Substitutions in a minibinder for an archaeal riboflavin kinase

The target is riboflavin kinase from Archaea: MMKKERVYHSTVQLNGTVSSGLGRAHVFMSQPHYQEQFRTILGTTAWPGTLNITVEQDHFIQYIALRNKAGIDTLDADSHSLEQAMNVDVDAFEAMRVRGFLRDGISFGGATAYQAKISHNEQIIECAILIPDLTRHVDVVEVISGPFLRERLGIEDGDNVTLHVGE

The starting minibinder is: MSEEEKELQKVFYKIFMILKRIQKAKTEEEVKPSSEAMKKLFDENLGKLFDVAEKYGEEELGDVLLAGMDEADKAPDDDFN

Predicted starting complex, target first:
């Protein structure tokens, strides 16, 4: 009897809490240049803002692994966390490039996106994680989506959410 | 810090003050005027942003952005000037 082949999904799960801190990606969200690229990533025009998720310590390792795949190696993380992140299998995830503004060979505001799903109380919405190129690193994940997530999910600062990357 | 950088810092301060208003929004209608204002302010200063990046480097531009963000974070929420 032949085995039935199934598509296997490799996923990274990030648990965190909604936060209201200022994020660098938020500055660019309303610009048409970015919205055209977000349409490709999300399948729809993005809400002109980000949802900030403070990642739980237990899942910070997985976020570091995604940043490493994006080529952002300036994370200010301890050596133990960096070592553990190298063991996270992120090879299957498509790191999608968001081009910044370009003038005379100088580029600013580039970023890397990973398609994802965000869940809260069994509601699941398609989204993406956006990781800017700039050298400042925080434990906050910025999320982009078609809908206004705070309204759609009925969430506020301090509420728990889960991000499912690669699904 | 140069005068170019100080001027750009003020632009980022204004942008982050608008972002504070957006983060308090509960509906799409509440966001729209602020989103439009932020876009206009950014578009009007995009050239200055590139001038700073070209002259002083991308890392220095990031520091100017963070300085404006730090000022906005400390400011009263109703200060938009």
């Amino acid at each position: 009897m032949m085995k039935k082949e199934r598509v296997y999904h490799s996923t990274v799960q990030l648990n965190g809490t909604v936060s209201s801190g200022l994020g660098r990606a938020h500055v660019f969200m309303s610009q048409p240049h970015y919205q055209e690229q977000f349409r490709t990533i999300l399948g729809t025009t993005a809400w002109p803002g980000t949802l900030n998720i403070t990642v739980e310590q237990d899942h910070f390792i997985q976020y570091i692994a995604l940043r490493n795949k994006a080529g952002i190696d300036t994370l200010d993380a301890d050596s133990h966390s960096l070592e553990q992140a190298m063991n996270v299998d992120v090879d299957a995830f498509e790191a999608m490039r968001v081009r910044g503004f370009l003038r005379d060979g100088i580029s600013f505001g580039g970023a890397t996106a990973y398609q994802a799903k965000i869940s809260h109380n069994e509601q699941i919405i398609e989204c993406a994680i956006l990781i800017p190129d700039l050298t400042r690193h925080v434990d906050v994940v910025e999320v982009i989506s078609g809908p206004f997530l705070r309204e759609r999910l009925g969430i506020e600062d301090g509420d728990n959410v889960t991000l499912h990357v690669g699904e | 810090m140069s005068e170019e950088e100080k001027e750009l810092q003020k632009v980022f301060y204004k942008i982050f003050m608008i972002l504070k208003r957006i983060q308090k929004a509960k509906t799409e209608e509440e966001v729209k005027p602020s989103s439009e204002a932020m876009k206009k302010l950014f578009d009007e200063n995009l050239g200055k942003l590139f001038d700073v990046a070209e002259k002083y480097g991308e890392e220095e531009l990031g520091d100017v952005l963070l300085a404006g963000m730090d000022e906005a974070d400390k400011a009263p929420d109703d200060d938009f000037n």

All structures and binding effects described here are computed predictions, not experimental measurements.

1. In what direction, if any, does K26T, in a binder loop, move binding to the target? Prediction: No direction; it stays put. The starting design cannot be placed reliably on the target, and in the mutant T26 only grazes target F148 and E151. The substitution is not kept.

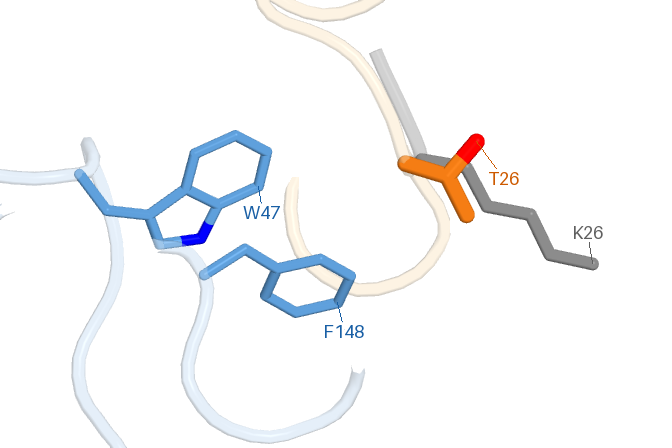
K26T near target W47 and F148, with the old binder laid onto the new pose (old side chain gray, new one orange, target residues blue). Each close-up shows one of several predicted models, with close polar atoms joined by dashes; the text follows the consensus of the predictions, so the two can differ.

2. Compared with the starting design, does K39L, in the binder's second helix, improve binding? Prediction: No, binding is on a par. Neither version settles into a clear position on the target, so there are no contacts to compare. K39 stays.

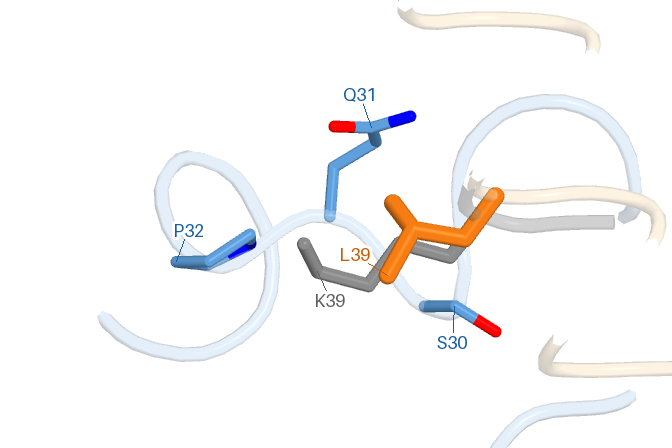
K39L with target S30, Q31 and P32.

3. Does K39Q, at the same position, leave binding intact? Prediction: Yes, essentially untouched. The binder's placement is still uncertain, and a polar, uncharged side chain does no more than a hydrophobic one. K39 stays again.

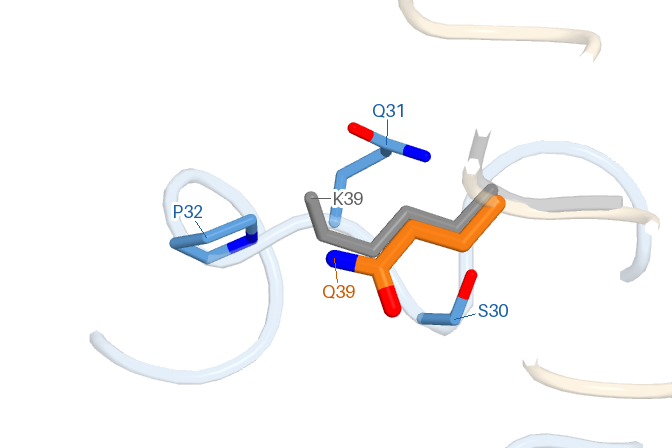
K39Q with target S30, Q31 and P32.

4. Which way, if any, do Q23K in the binder's first helix and V31A in its second together move binding? Prediction: Downward. No dependable contacts explain the decline, and this mutant alone cannot separate the two substitutions. The pair is set aside.

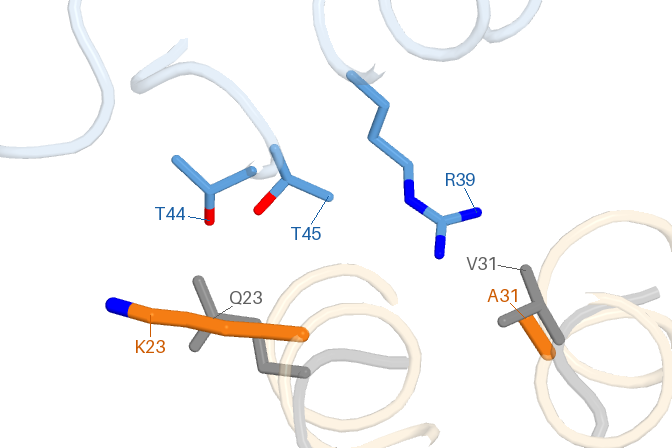
Q23K and V31A with target R39, T44 and T45, the old binder laid onto the new pose.

5. Does V31A alone improve on the starting design? Prediction: Yes, binding improves. The binder now has a defined position, with A31 resting against target W47 and F148. The smaller side chain may fit beside these aromatic rings better than branched valine does. The result also points to Q23K as the liability in the previous pair. This mutant becomes the best design so far.

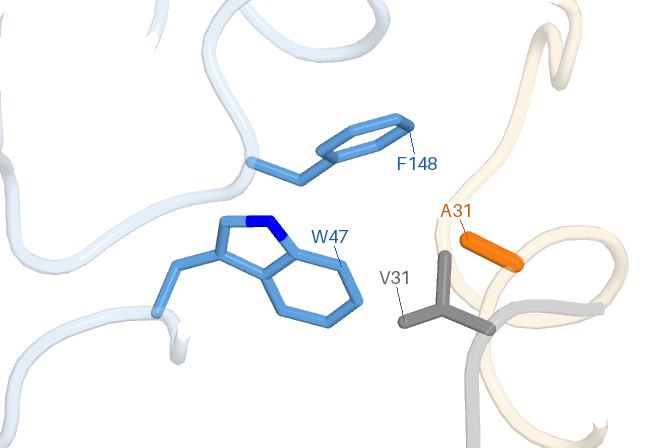
V31A with target W47 and F148.

6. Does A25R, in the loop after the binder's first helix, leave binding intact? Prediction: No, it impairs binding severely. A25 lies just within reach of target F148 and R150, whereas the mutant has no reliable placement. A long, positive arginine may crowd this spot or repel R150. A25 stays.

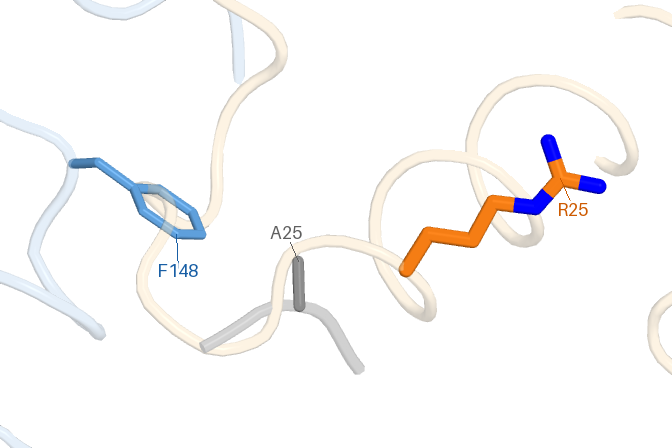
A25R with target F148, the mutant laid onto the earlier design's pose.

7. In what direction, if any, does L19Q, in the binder's first helix, move binding? Prediction: Upward. Like leucine, glutamine lies against target L22 and H26, but it also forms a hydrogen bond to the backbone of target G23. Adding a polar bond while preserving the packing probably explains the gain. L19Q is carried forward with V31A.

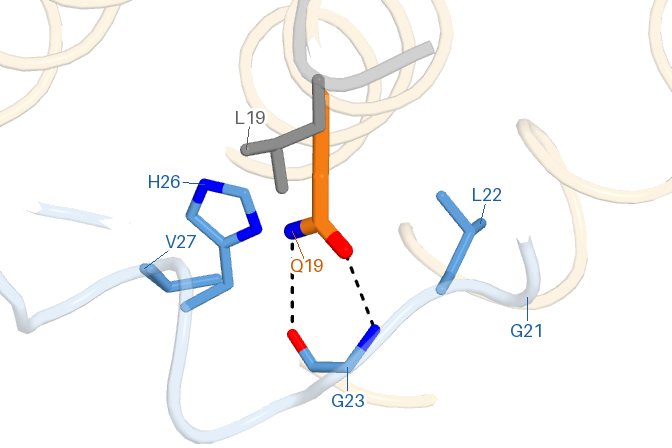
L19Q with target G21, L22, G23, H26 and V27.

8. Compared with the best design so far, does L49M, in the binder's second helix, improve binding? Prediction: Yes, binding improves. Both side chains contact target F108, so the difference may lie nearby: binder L46 now meets F108 too, and binder F50 reaches target L102 and I106. Binder E54 also escapes the like charge of target D104, although binder L65 loses target F28. Flexible methionine may let the helix settle more snugly. L49M is kept.

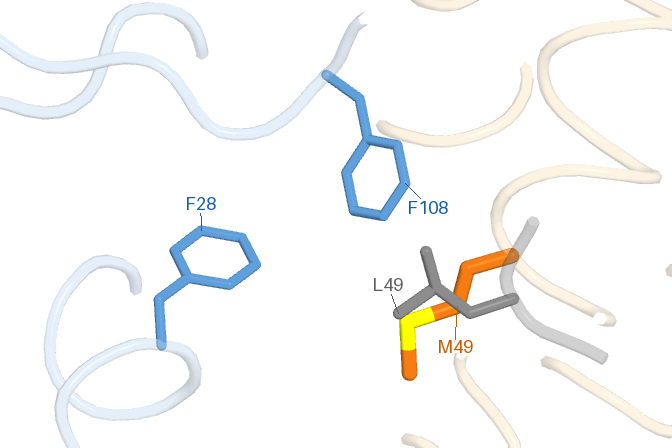
L49M with target F28 and F108.

9. Does L66D, in the binder's third helix, leave binding intact? Prediction: Yes, essentially unchanged. Leucine's packing against target R24 and R136 gives way to a salt bridge with R24. Binder Q23 gains a hydrogen bond to the backbone of target G21, while binder Q19 stops packing against target G23. The exchanges seem to cancel, and the mutant is not adopted.

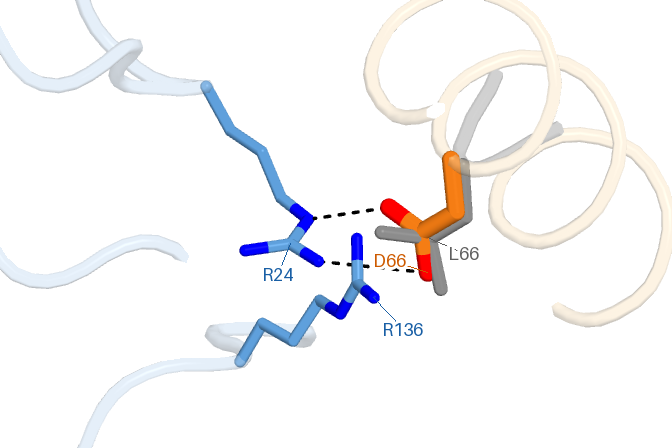
L66D with target R24 and R136.

10. Which way, if any, do S35E and F50M, both in the binder's second helix, move binding? Prediction: Sharply downward. Beforehand, S35 rests on target W47 and F50 nestles among target F101, L102, R103, I106 and F108; afterward, the binder cannot be placed with confidence. A charge beside tryptophan, the loss of a well-packed ring, or both could be responsible. Neither substitution is kept.

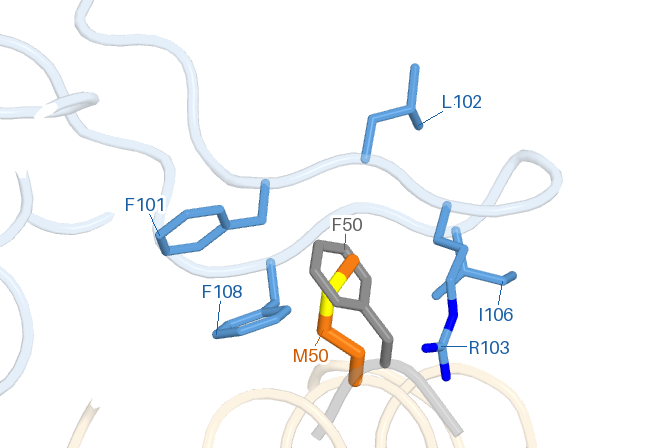
F50M with target F101, L102, R103, I106 and F108.

11. Does D73H, in the binder's third helix, improve on the best design so far? Prediction: No, binding declines steeply. D73 only brushes target L22, yet the mutant loses its defined position on the target. So slight a contact does not explain the drop. The substitution is set aside.

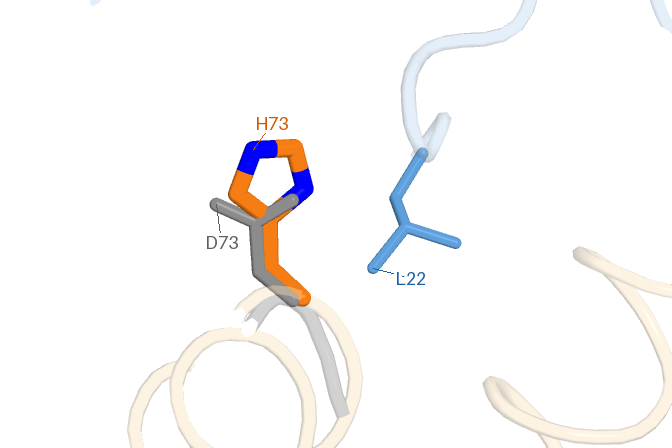
D73H with target L22, the mutant laid onto the earlier design's pose.

12. Does F42L, in the binder's second helix, leave binding intact? Prediction: Yes, essentially untouched. Leucine keeps the contacts with target V27, F28 and Q31 but misses target F101. Binder L65 regains target F28, and binder L66 loses target R136. A smaller hydrophobic side chain appears adequate here but offers no advantage, so F42 stays.

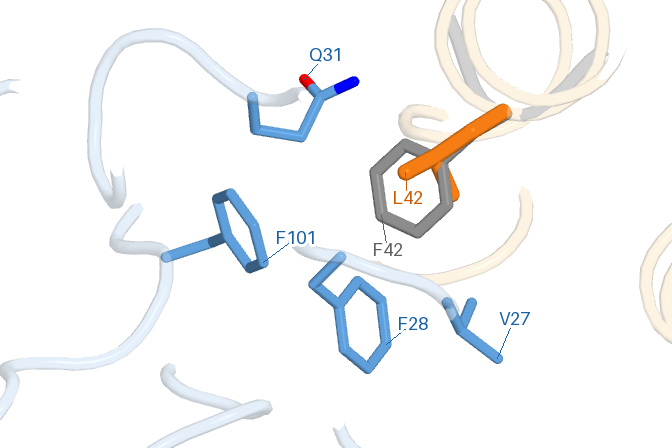
F42L with target V27, F28, Q31 and F101.

13. In what direction, if any, does F16P, in the binder's first helix, move binding? Prediction: Far downward. F16 covers target L22 and V27, while proline reaches only L22. Binder Q19 also loses both its hydrogen bond and its packing with target G23. Proline lacks the backbone NH that helices rely on, so it may distort this stretch as well as shrink the contact. F16 stays.

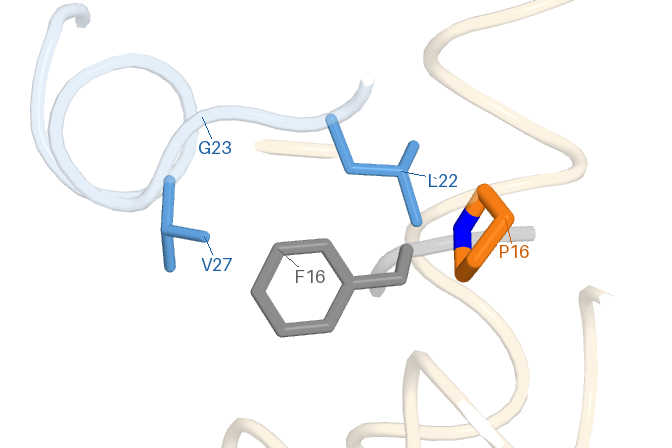
F16P with target L22, G23 and V27.

14. Does K32L, in the binder's second helix, improve on the best design so far? Prediction: No, binding is on a par. Leucine presses against target W47, which lysine only skims, and binder Q23 gains a hydrogen bond to the backbone of target G21. Binder L66 loses target R136, perhaps offsetting these additions. K32 stays.

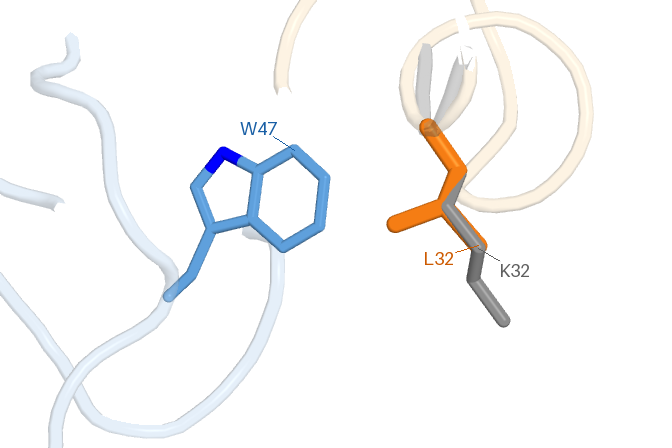
K32L with target W47.

15. Does K20R, in the binder's first helix, leave binding intact? Prediction: Yes, much as it is. Both long, positive side chains lie against target L22, and a new hydrogen bond from binder Q23 to the backbone of target G21 brings no evident benefit. K20 stays.

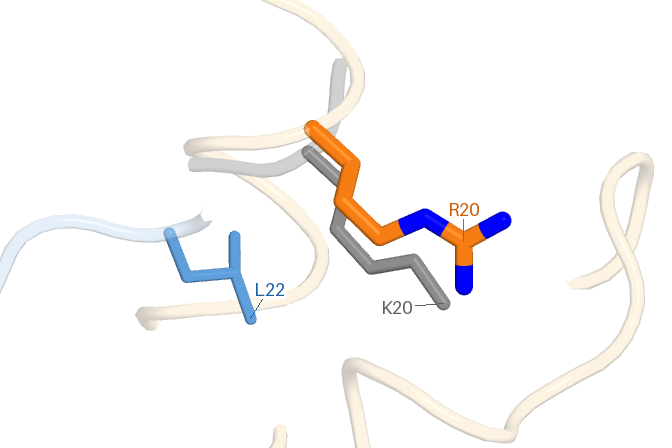
K20R with target L22.

16. Which way, if any, do L66D and D73K, together in the binder's third helix, move binding? Prediction: Upward. D66 again trades leucine's packing for a salt bridge with target R24, and K73 replaces a glancing contact with target L22 by a salt bridge with target D139. Packing against target G23 passes from binder Q19 to binder M69. Since L66D alone is neutral, the gain probably depends on D73K, by itself or with D66. The poor result for D73H suggests that lysine's reach and positive charge matter, beyond simply removing aspartate. Both substitutions are kept.

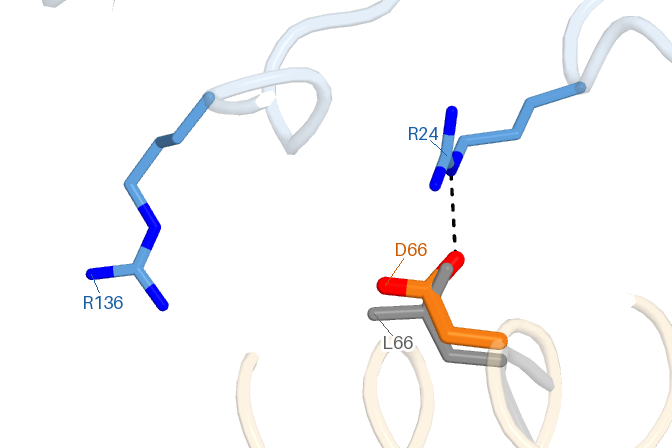
L66D with target R24 and R136.

17. Compared with the best design so far, does T27N, in the loop before the binder's second helix, improve binding? Prediction: No, binding declines. Both side chains sit against target E151, and the backbone of binder G62 even gains a hydrogen bond to target R24, so the contacts leave the loss unexplained. T27 stays.

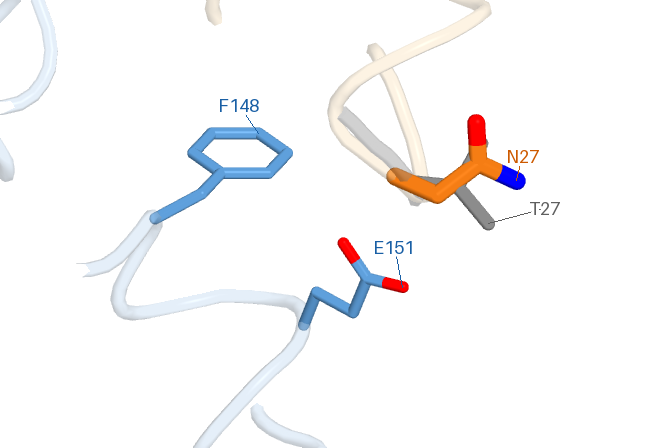
T27N with target F148 and E151.

The best design overall carries L19Q, V31A, L49M, L66D and D73K. Its interface is modelled with confidence, and it is predicted to bind far better than the start. Its sequence is: MSEEEKELQKVFYKIFMIQKRIQKAKTEEEAKPSSEAMKKLFDENLGKMFDVAEKYGEEELGDVLDAGMDEAKKAPDDDFN

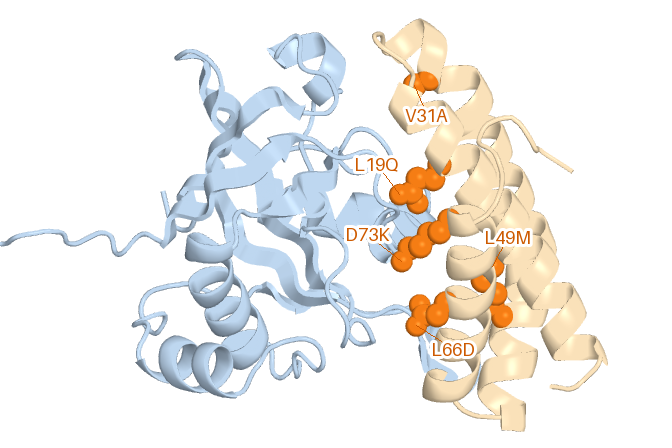
The whole final complex, target pale blue and binder pale orange, with side chains that differ from the start as orange spheres.

What does this target want from a binder? The predictions favor hydrophobic packing across the interface: binder F16 on target L22 and V27, phenylalanine or leucine at binder position 42 against target V27 and F28, and binder L46, M49 and F50 around target F108. Beside target W47 and F148, they favor a small alanine at binder position 31.

They also favor well-matched polar groups: binder Q19 bonding to the backbone of target G23, and binder K73 pairing with target D139 alongside binder D66 with target R24. In the final model, binder Q23 bonds to the backbone of target S20 and G21, and binder D51 and E54, neither of them varied, pair with target R103.

On the binder, the predictions argue against proline at 16, arginine at 25, asparagine at 27, histidine at 73, probably lysine at 23, and S35E combined with F50M.